A binder for the tail terminator has to cover greasy side chains while accommodating the polar groups around them. The site combines strands bearing exposed hydrophobic residues with a helix that carries acidic ones. Burying nonpolar surface is favorable, but burying a charge or hydrogen-bonding group without a partner has a cost.

Target sequence: MTTKREQILNQIATTLAPTAGINGRIYRSRVSALARAESPAMVVEPVRDDVEQNTSLPTLDWSLTVRVAVIVRSLVPDQAADAIVEDMHSRLMTDLTAGGYAIDVQPDTVNFELVEADQPAGVISCSYIVRYRTAVGDLTTS

Starting minibinder sequence: SAEERLEELERMERRFERMMERMRAMFERALERAKDNPEIREILEGMMMFAEYYAEAVRRYFRARREALEEELRRERS

The two are predicted to dock like this:
Amino acid sequence: MTTKREQILNQIATTLAPTAGINGRIYRSRVSALARAESPAMVVEPVRDDVEQNTSLPTLDWSLTVRVAVIVRSLVPDQAADAIVEDMHSRLMTDLTAGGYAIDVQPDTVNFELVEADQPAGVISCSYIVRYRTAVGDLTTS
Amino acid sequence: SAEERLEELERMERRFERMMERMRAMFERALERAKDNPEIREILEGMMMFAEYYAEAVRRYFRARREALEEELRRERS
């Protein structure tokens, strides 16, 4: 049995998997360092999940913050960066209910991080707020 | 209401633009710190280029949502 949170995260990763320029390199967690030839890549992960109980109904309203991190280890030409952004945006904004599991998907923040290691990497973190609802006591239904 | 959602959308848009301003300032400082490291500078420049393209995509999202909510409000005021 899969929680709505997990279904939403899986759907977002599925929606983004064909994004041009990442060659299927999309992950649900960062498990190891990526080689230069393995960039760009995407990581989809939850950051926080805030809850509010609906006083009128036996349901819970959730605001899930999802991070889509784009990892870059080499020069990304202007045309390639534009293509990745356009494709990512189009895919996410075409599926505003995350396959019907969510009420709404909306953009939140963008953040930069430079990882200075043996092989430096840039991380562009694009955050989205995903609102969804569950029944009280059952994270799989609404 | 559509009116309340329009107000919320406007707050989100202003918050997003302030975030982008802070991020550009942070980026400029990072570039200065990396002035003697061409590999790092190339990564930073690529990251900022991606972020600016992404920001424009988010602005298109805000515009489309505003237009949709404004149309909904007009239909409600028949």

All structures and changes in binding described here came from prediction, not experiment.

The starting minibinder, which served as the first working design, met the target with two helices. Helix 1 lay along the target strand from Gln106 to Phe112. Helix 2 reached from the target's Pro120 loop across the strands to the helix bearing Asp82, Val85 and Glu86. Every substitution below was made in the binder, and the partners it touched belong to the target.

## Design 1: positions 42, 44 and 48

Glutamine in place of Glu42, phenylalanine in place of Leu44 and isoleucine in place of Met48 were predicted to destabilize the complex. No reliable binding arrangement emerged. Of these helix 2 residues, only Leu44 had made a firm contact, with the target's Leu114. A rigid ring may have fitted poorly there, although the three effects could not be separated.

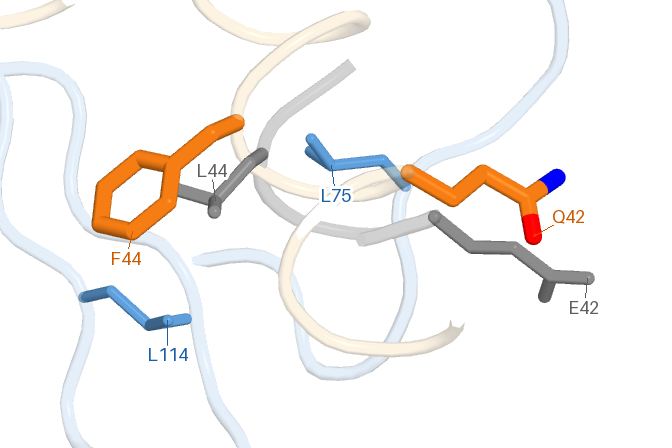
Gln42 and Phe44 are shown with target Leu75 and Leu114, with old side chains in gray, new ones in orange and target residues in blue. Throughout, dashed lines are the polar contacts of just the one model drawn; a bond that most other predictions lack is treated as absent in the text.

## Design 2: positions 51, 58 and 61

With glycine in place of Ala51, phenylalanine in place of Val58 and tryptophan in place of Tyr61, predicted affinity decreased. The binder's placement became uncertain. Ala51 had touched the target's Phe112, Val58 its Pro107, and Tyr61 its Met93, Gln106 and Pro107. Glycine could have loosened helix 2, or two enlarged side chains could have crowded Pro107.

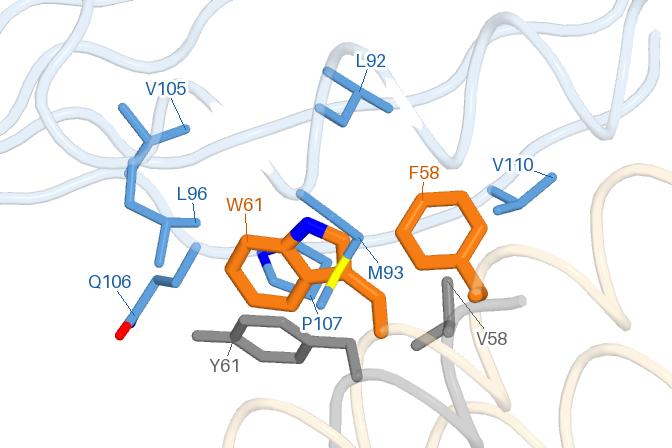
Trp61 and Phe58 are shown with target residues including Met93, Gln106 and Pro107.

## Design 3: positions 39, 50 and 57

Isoleucine in place of Glu39, tyrosine in place of Phe50 and isoleucine in place of Ala57 were expected to reduce affinity sharply. The complex could not be modelled with confidence. Glu39 had formed a salt bridge with the target's Arg36, Phe50 had nestled among Val70, Ile84, Val85, Met88 and Ile124, and Ala57 had adjoined His89. The lost charge, a buried hydroxyl and added bulk were all plausible costs.

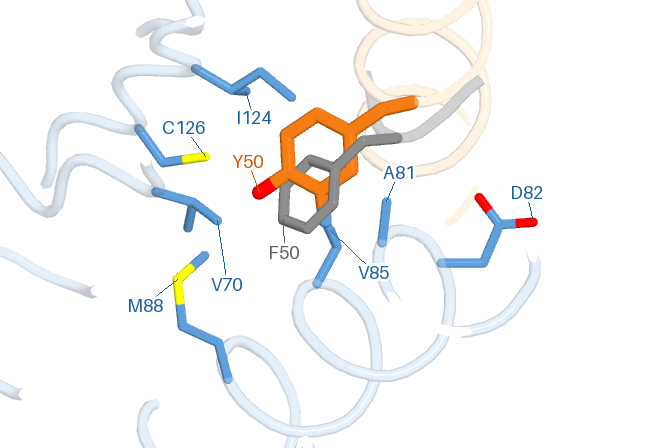
Tyr50 is shown with target residues including Val70, Val85, Met88 and Ile124.

## Design 4: positions 42, 57 and 60

Arginine in place of Glu42, valine in place of Ala57 and leucine in place of Arg60 were predicted to destabilize the complex greatly. Again the binder had no dependable position. Glu42 had only grazed the target's Leu75, but Arg60 had paired with Glu86, a salt bridge that leucine cannot make. As in design 3, position 57 received a β-branched residue, which suits helices poorly and may have crowded the target's His89.

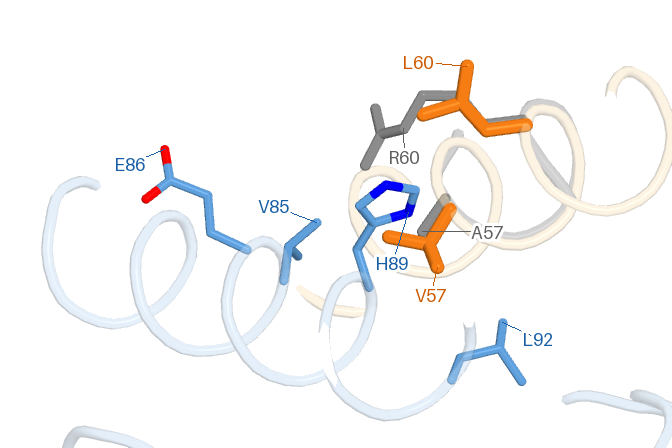
Val57 and Leu60 are shown with target Val85, Glu86, His89 and Leu92.

## Design 5: position 46

Serine in place of Gly46 was predicted to stabilize the complex. The glycine had no lasting partner, whereas serine hydrogen-bonded to the target backbone at Ser74 and Val76. A small hydroxyl suits exposed backbone, and replacing glycine may also have steadied helix 2. These benefits apparently outweighed losses elsewhere, including the bond from binder Tyr54 to target Tyr128. Ser46 entered the working design.

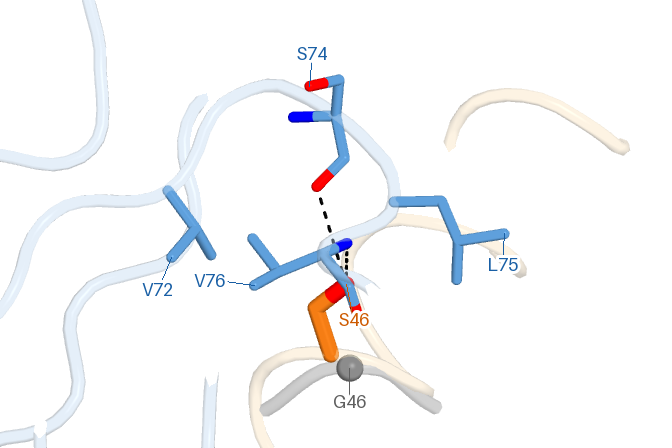
Ser46 is shown with target Val72, Ser74, Leu75 and Val76.

## Design 6: positions 40, 60 and 61

Predicted affinity decreased steeply with valine in place of Ile40, lysine in place of Arg60 and arginine in place of Tyr61. No credible complex was obtained. The shorter valine may have covered the target's Leu114 and Pro120 less well, and lysine may have paired differently with Glu86. Arginine also put a charge where a ring had rested against Met93 and Pro107.

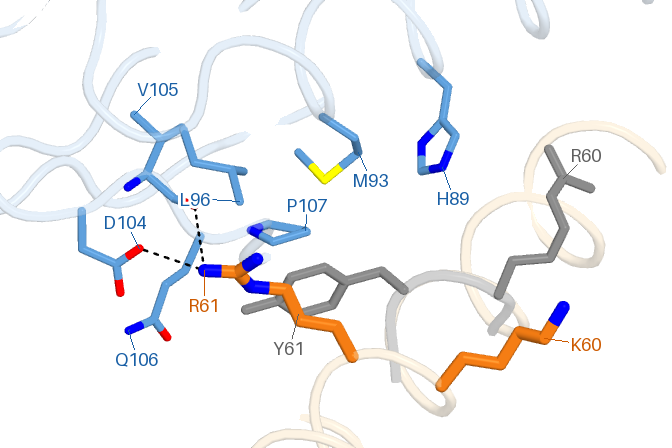
Arg61 and Lys60 are shown with target residues including His89, Met93, Gln106 and Pro107.

## Design 7: positions 12, 27 and 54

Arginine in place of Met12, leucine in place of Phe27 and glutamine in place of Tyr54 were expected to enhance affinity. On helix 1, Arg12 hydrogen-bonded to the target's Gln106, which methionine had only brushed, and Leu27 kept the contact with Phe112. On helix 2, Gln54 gave up Met88 but stayed against Val110 and Cys126 and restored the hydrogen bond to Tyr128. Better pairing of polar groups may explain the gain. All three were carried forward.

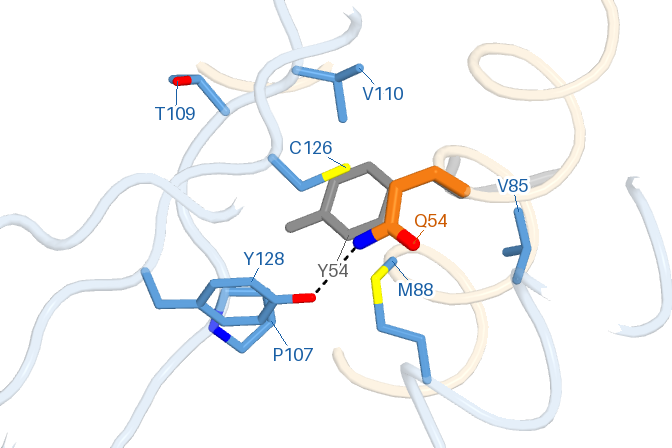
Gln54 is shown with target residues including Met88, Val110, Cys126 and Tyr128.

## Design 8: position 26

Lysine in place of Met26 left predicted affinity essentially unchanged. Both side chains lay against the target's Phe112, presumably because lysine's hydrocarbon stem can stand in for methionine. Binder Gln54 lost its bond to target Tyr128 but gained contact with Val85. The working design stayed as it was.

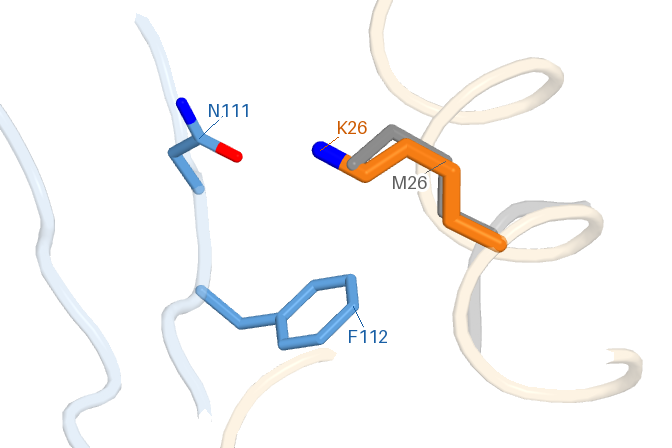
Lys26 is shown with target Asn111 and Phe112.

## Design 9: positions 26 and 47

Lysine in place of Met26 together with serine in place of Met47 was predicted to destabilize the complex severely. The binding geometry was left unresolved. Since Lys26 alone had been neutral, Ser47 was the likely cause. Met47 had stretched from helix 2 across the target's Phe112, Glu113, Gly122 and Ile124, a surface that a short, polar serine could hardly cover.

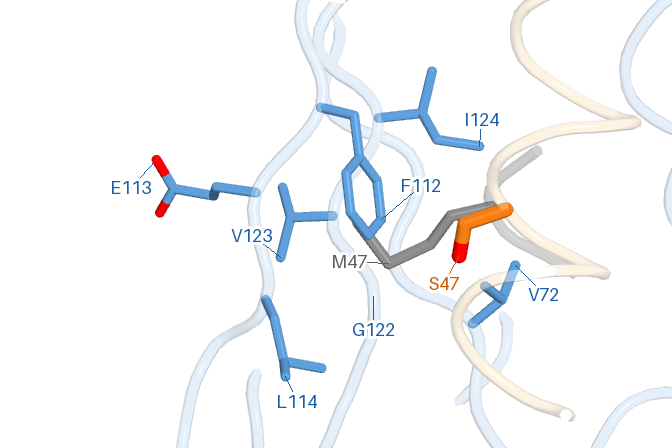
Ser47 is shown with target residues including Phe112, Glu113, Gly122 and Ile124.

## Design 10: position 27

Tyrosine in place of Leu27 was expected to reduce affinity markedly. Leucine had leaned on the target's Phe112, but the tyrosine variant yielded no trustworthy structure of the complex. Phenylalanine had occupied this position earlier, so the ring alone was an unlikely culprit, and the contacts left the loss unexplained.

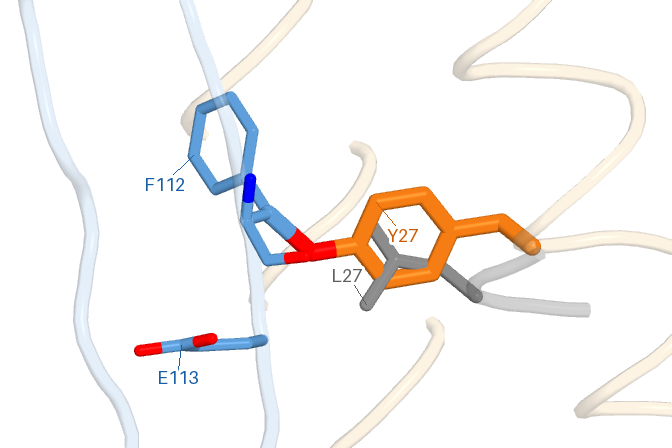
Tyr27 is shown with target Phe112 and Glu113.

## Design 11: positions 26, 50 and 53

With lysine in place of Met26, alanine in place of Phe50 and lysine in place of Tyr53, predicted affinity increased. Lys26 now hydrogen-bonded to the backbone of the target's Phe112. Ala50 gave up the ring's reach to Val70, Val72 and Ile84 but sat against Ala81, Asp82, Val85 and Ile124. Lys53 traded tyrosine's contacts around Asp78 and Asp82 for one with Glu86.

Removing two rings may have let helix 2 settle differently, while lysine complemented the acidic target helix. The three substitutions joined the working design as a group.

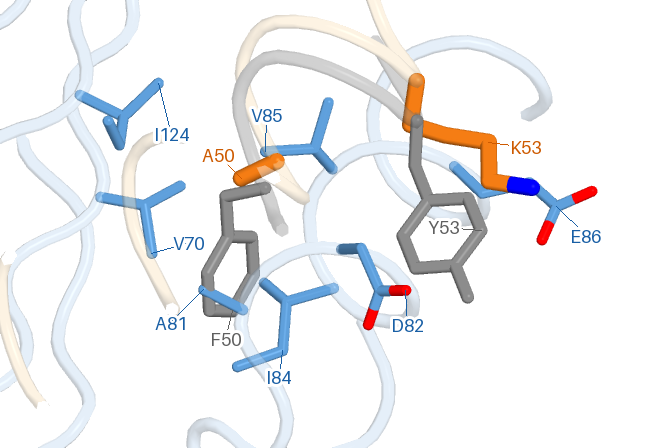
Ala50 and Lys53 are shown with target residues including Ala81, Asp82, Val85, Glu86 and Ile124.

## Design 12: positions 23, 54 and 61

Asparagine in place of Met23, tyrosine in place of Gln54 and methionine in place of Tyr61 had little net effect on the predicted stability of the complex. Asn23 hydrogen-bonded to the target backbone at Val110. Tyr54 kept the Tyr128 bond and added Met88 and His89, while Met61 exchanged the Gln106 bond for contact with Met93. Gains and losses may have cancelled, and none of these substitutions was kept.

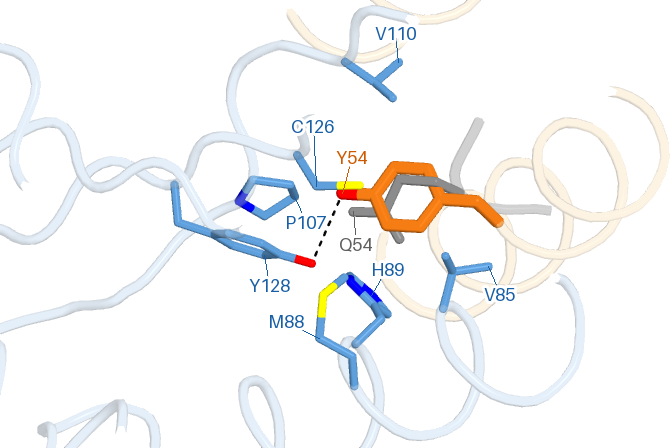
Tyr54 is shown with target residues including Met88, His89, Val110 and Tyr128.

## Design 13: positions 19, 23 and 46

Predicted affinity held about level with phenylalanine in place of both Met19 and Met23 and asparagine in place of Ser46. Phe19 touched the target's Thr109 as methionine had, and Phe23 extended its reach to Ile124. Ser46 had by now only fleeting contacts, whereas Asn46 bonded to the target backbone at Gln79 and Ala81. The added contacts brought no clear benefit, so the working design was retained.

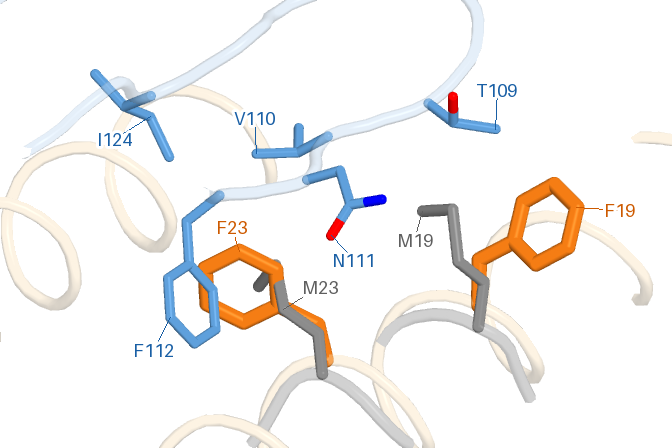
Phe23 and Phe19 are shown with target Thr109, Val110, Asn111, Phe112 and Ile124.

## Design 14: positions 27 and 61

Tyrosine in place of Leu27 and tryptophan in place of Tyr61 were predicted to stabilize the complex. Tyr27 met the target's Phe112, as leucine had. Trp61 lost the hydrogen bond to Gln106 but remained against Gln106 and Pro107, where its broader ring may have buried more surface. Both were carried forward.

Tyr27 alone had fared very poorly in design 10, and Trp61 had been part of the setback in design 2. The contacts did not explain the reversal, which suggests that these residues depended on each other or on the intervening substitutions.

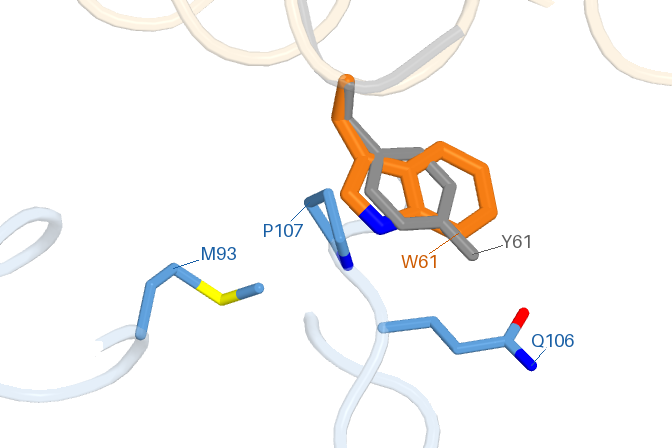
Trp61 is shown with target Met93, Gln106 and Pro107.

## Design 15: positions 39, 44 and 47

Arginine in place of Glu39, methionine in place of Leu44 and glutamine in place of Met47 were expected to reduce affinity substantially. Arg39 bonded to the target backbone at Ser74 but left Pro120, and Met44 reached Leu114. Gln47 kept only Gly122 and Ile124, abandoning Phe112 through Leu114 and also Val123. Binder Lys26 lost its hold on Phe112 as well. As in design 9, a polar residue at 47 probably served this greasy patch poorly, although it was not tested alone.

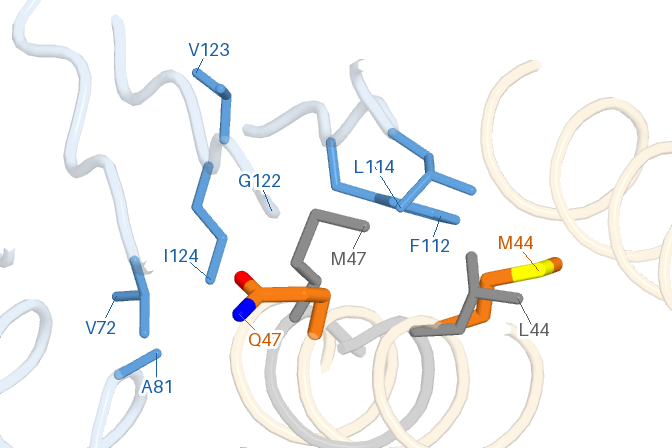
Gln47 and Met44 are shown with target residues including Phe112, Leu114, Gly122 and Ile124.

## Design 16: positions 39, 49 and 53

Phenylalanine in place of Glu39, leucine in place of Met49 and glutamate in place of Lys53 brought a large decrease in predicted affinity. Phe39 stayed against the target's Pro120 but lost the hydrogen bond to Ser74, and Leu49 touched Asp82 as methionine had. Glu53 placed a negative charge close to Asp82 and Glu86, where lysine had supplied a positive one. Repulsion was the most apparent explanation, though the change at 39 may have contributed.

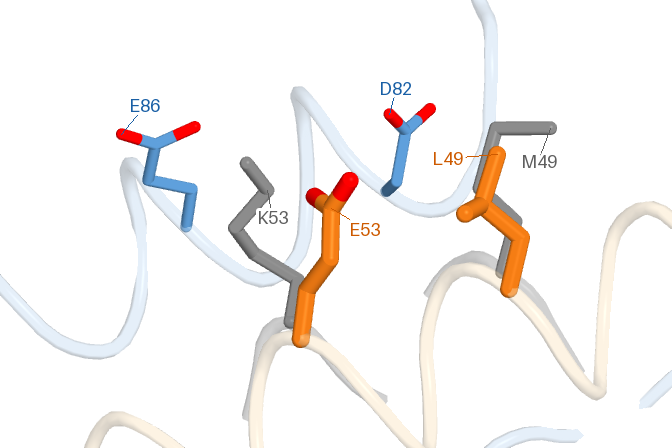
Glu53 and Leu49 are shown with target Asp82 and Glu86.

## What the target asks of a binder

Design 14 was the best overall, with a confidently modelled interface and a predicted affinity far above that of the start. It carried the substitutions Arg12, Lys26, Tyr27, Ser46, Ala50, Lys53, Gln54 and Trp61.

Final sequence: SAEERLEELERRERRFERMMERMRAKYERALERAKDNPEIREILESMMMAAEKQAEAVRRWFRARREALEEELRRERS

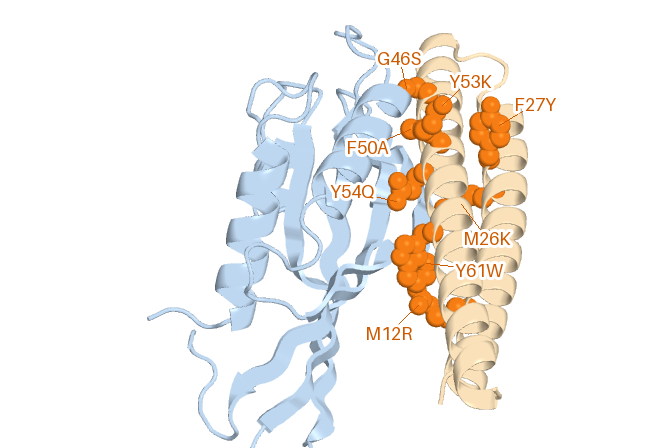
The final complex is shown with the target in pale blue, the binder in pale orange and the side chains that differ from the start as orange spheres.

The predictions favor a hydrophobic center. A long nonpolar side chain at binder position 47 covered the target's Phe112, Leu114 and Ile124, with Met23 and Tyr27 also meeting Phe112. On either side, binder Ile40 and Ile43 covered the target's Pro120, and the ring of Trp61 covered Pro107. Small residues at 50 and 57 suited the target helix, and serine was preferred to glycine at 46, although its hydrogen bonds did not persist.

Around that center, the predictions favor polar groups with partners: binder Arg12 with target Gln106, Lys26 with Asn111 and the Phe112 backbone, Glu39 with Ser74, and Gln54 with Tyr128. Lysine at 53 complemented the target's Asp82 and Glu86.

They argue against polar residues at 47 and an acid at 53, and more tentatively against β-branching at 57 or replacing Glu39 or Arg60. Most of these preferences came from grouped substitutions, and position 27 showed that a residue's predicted value could change with the rest of the binder.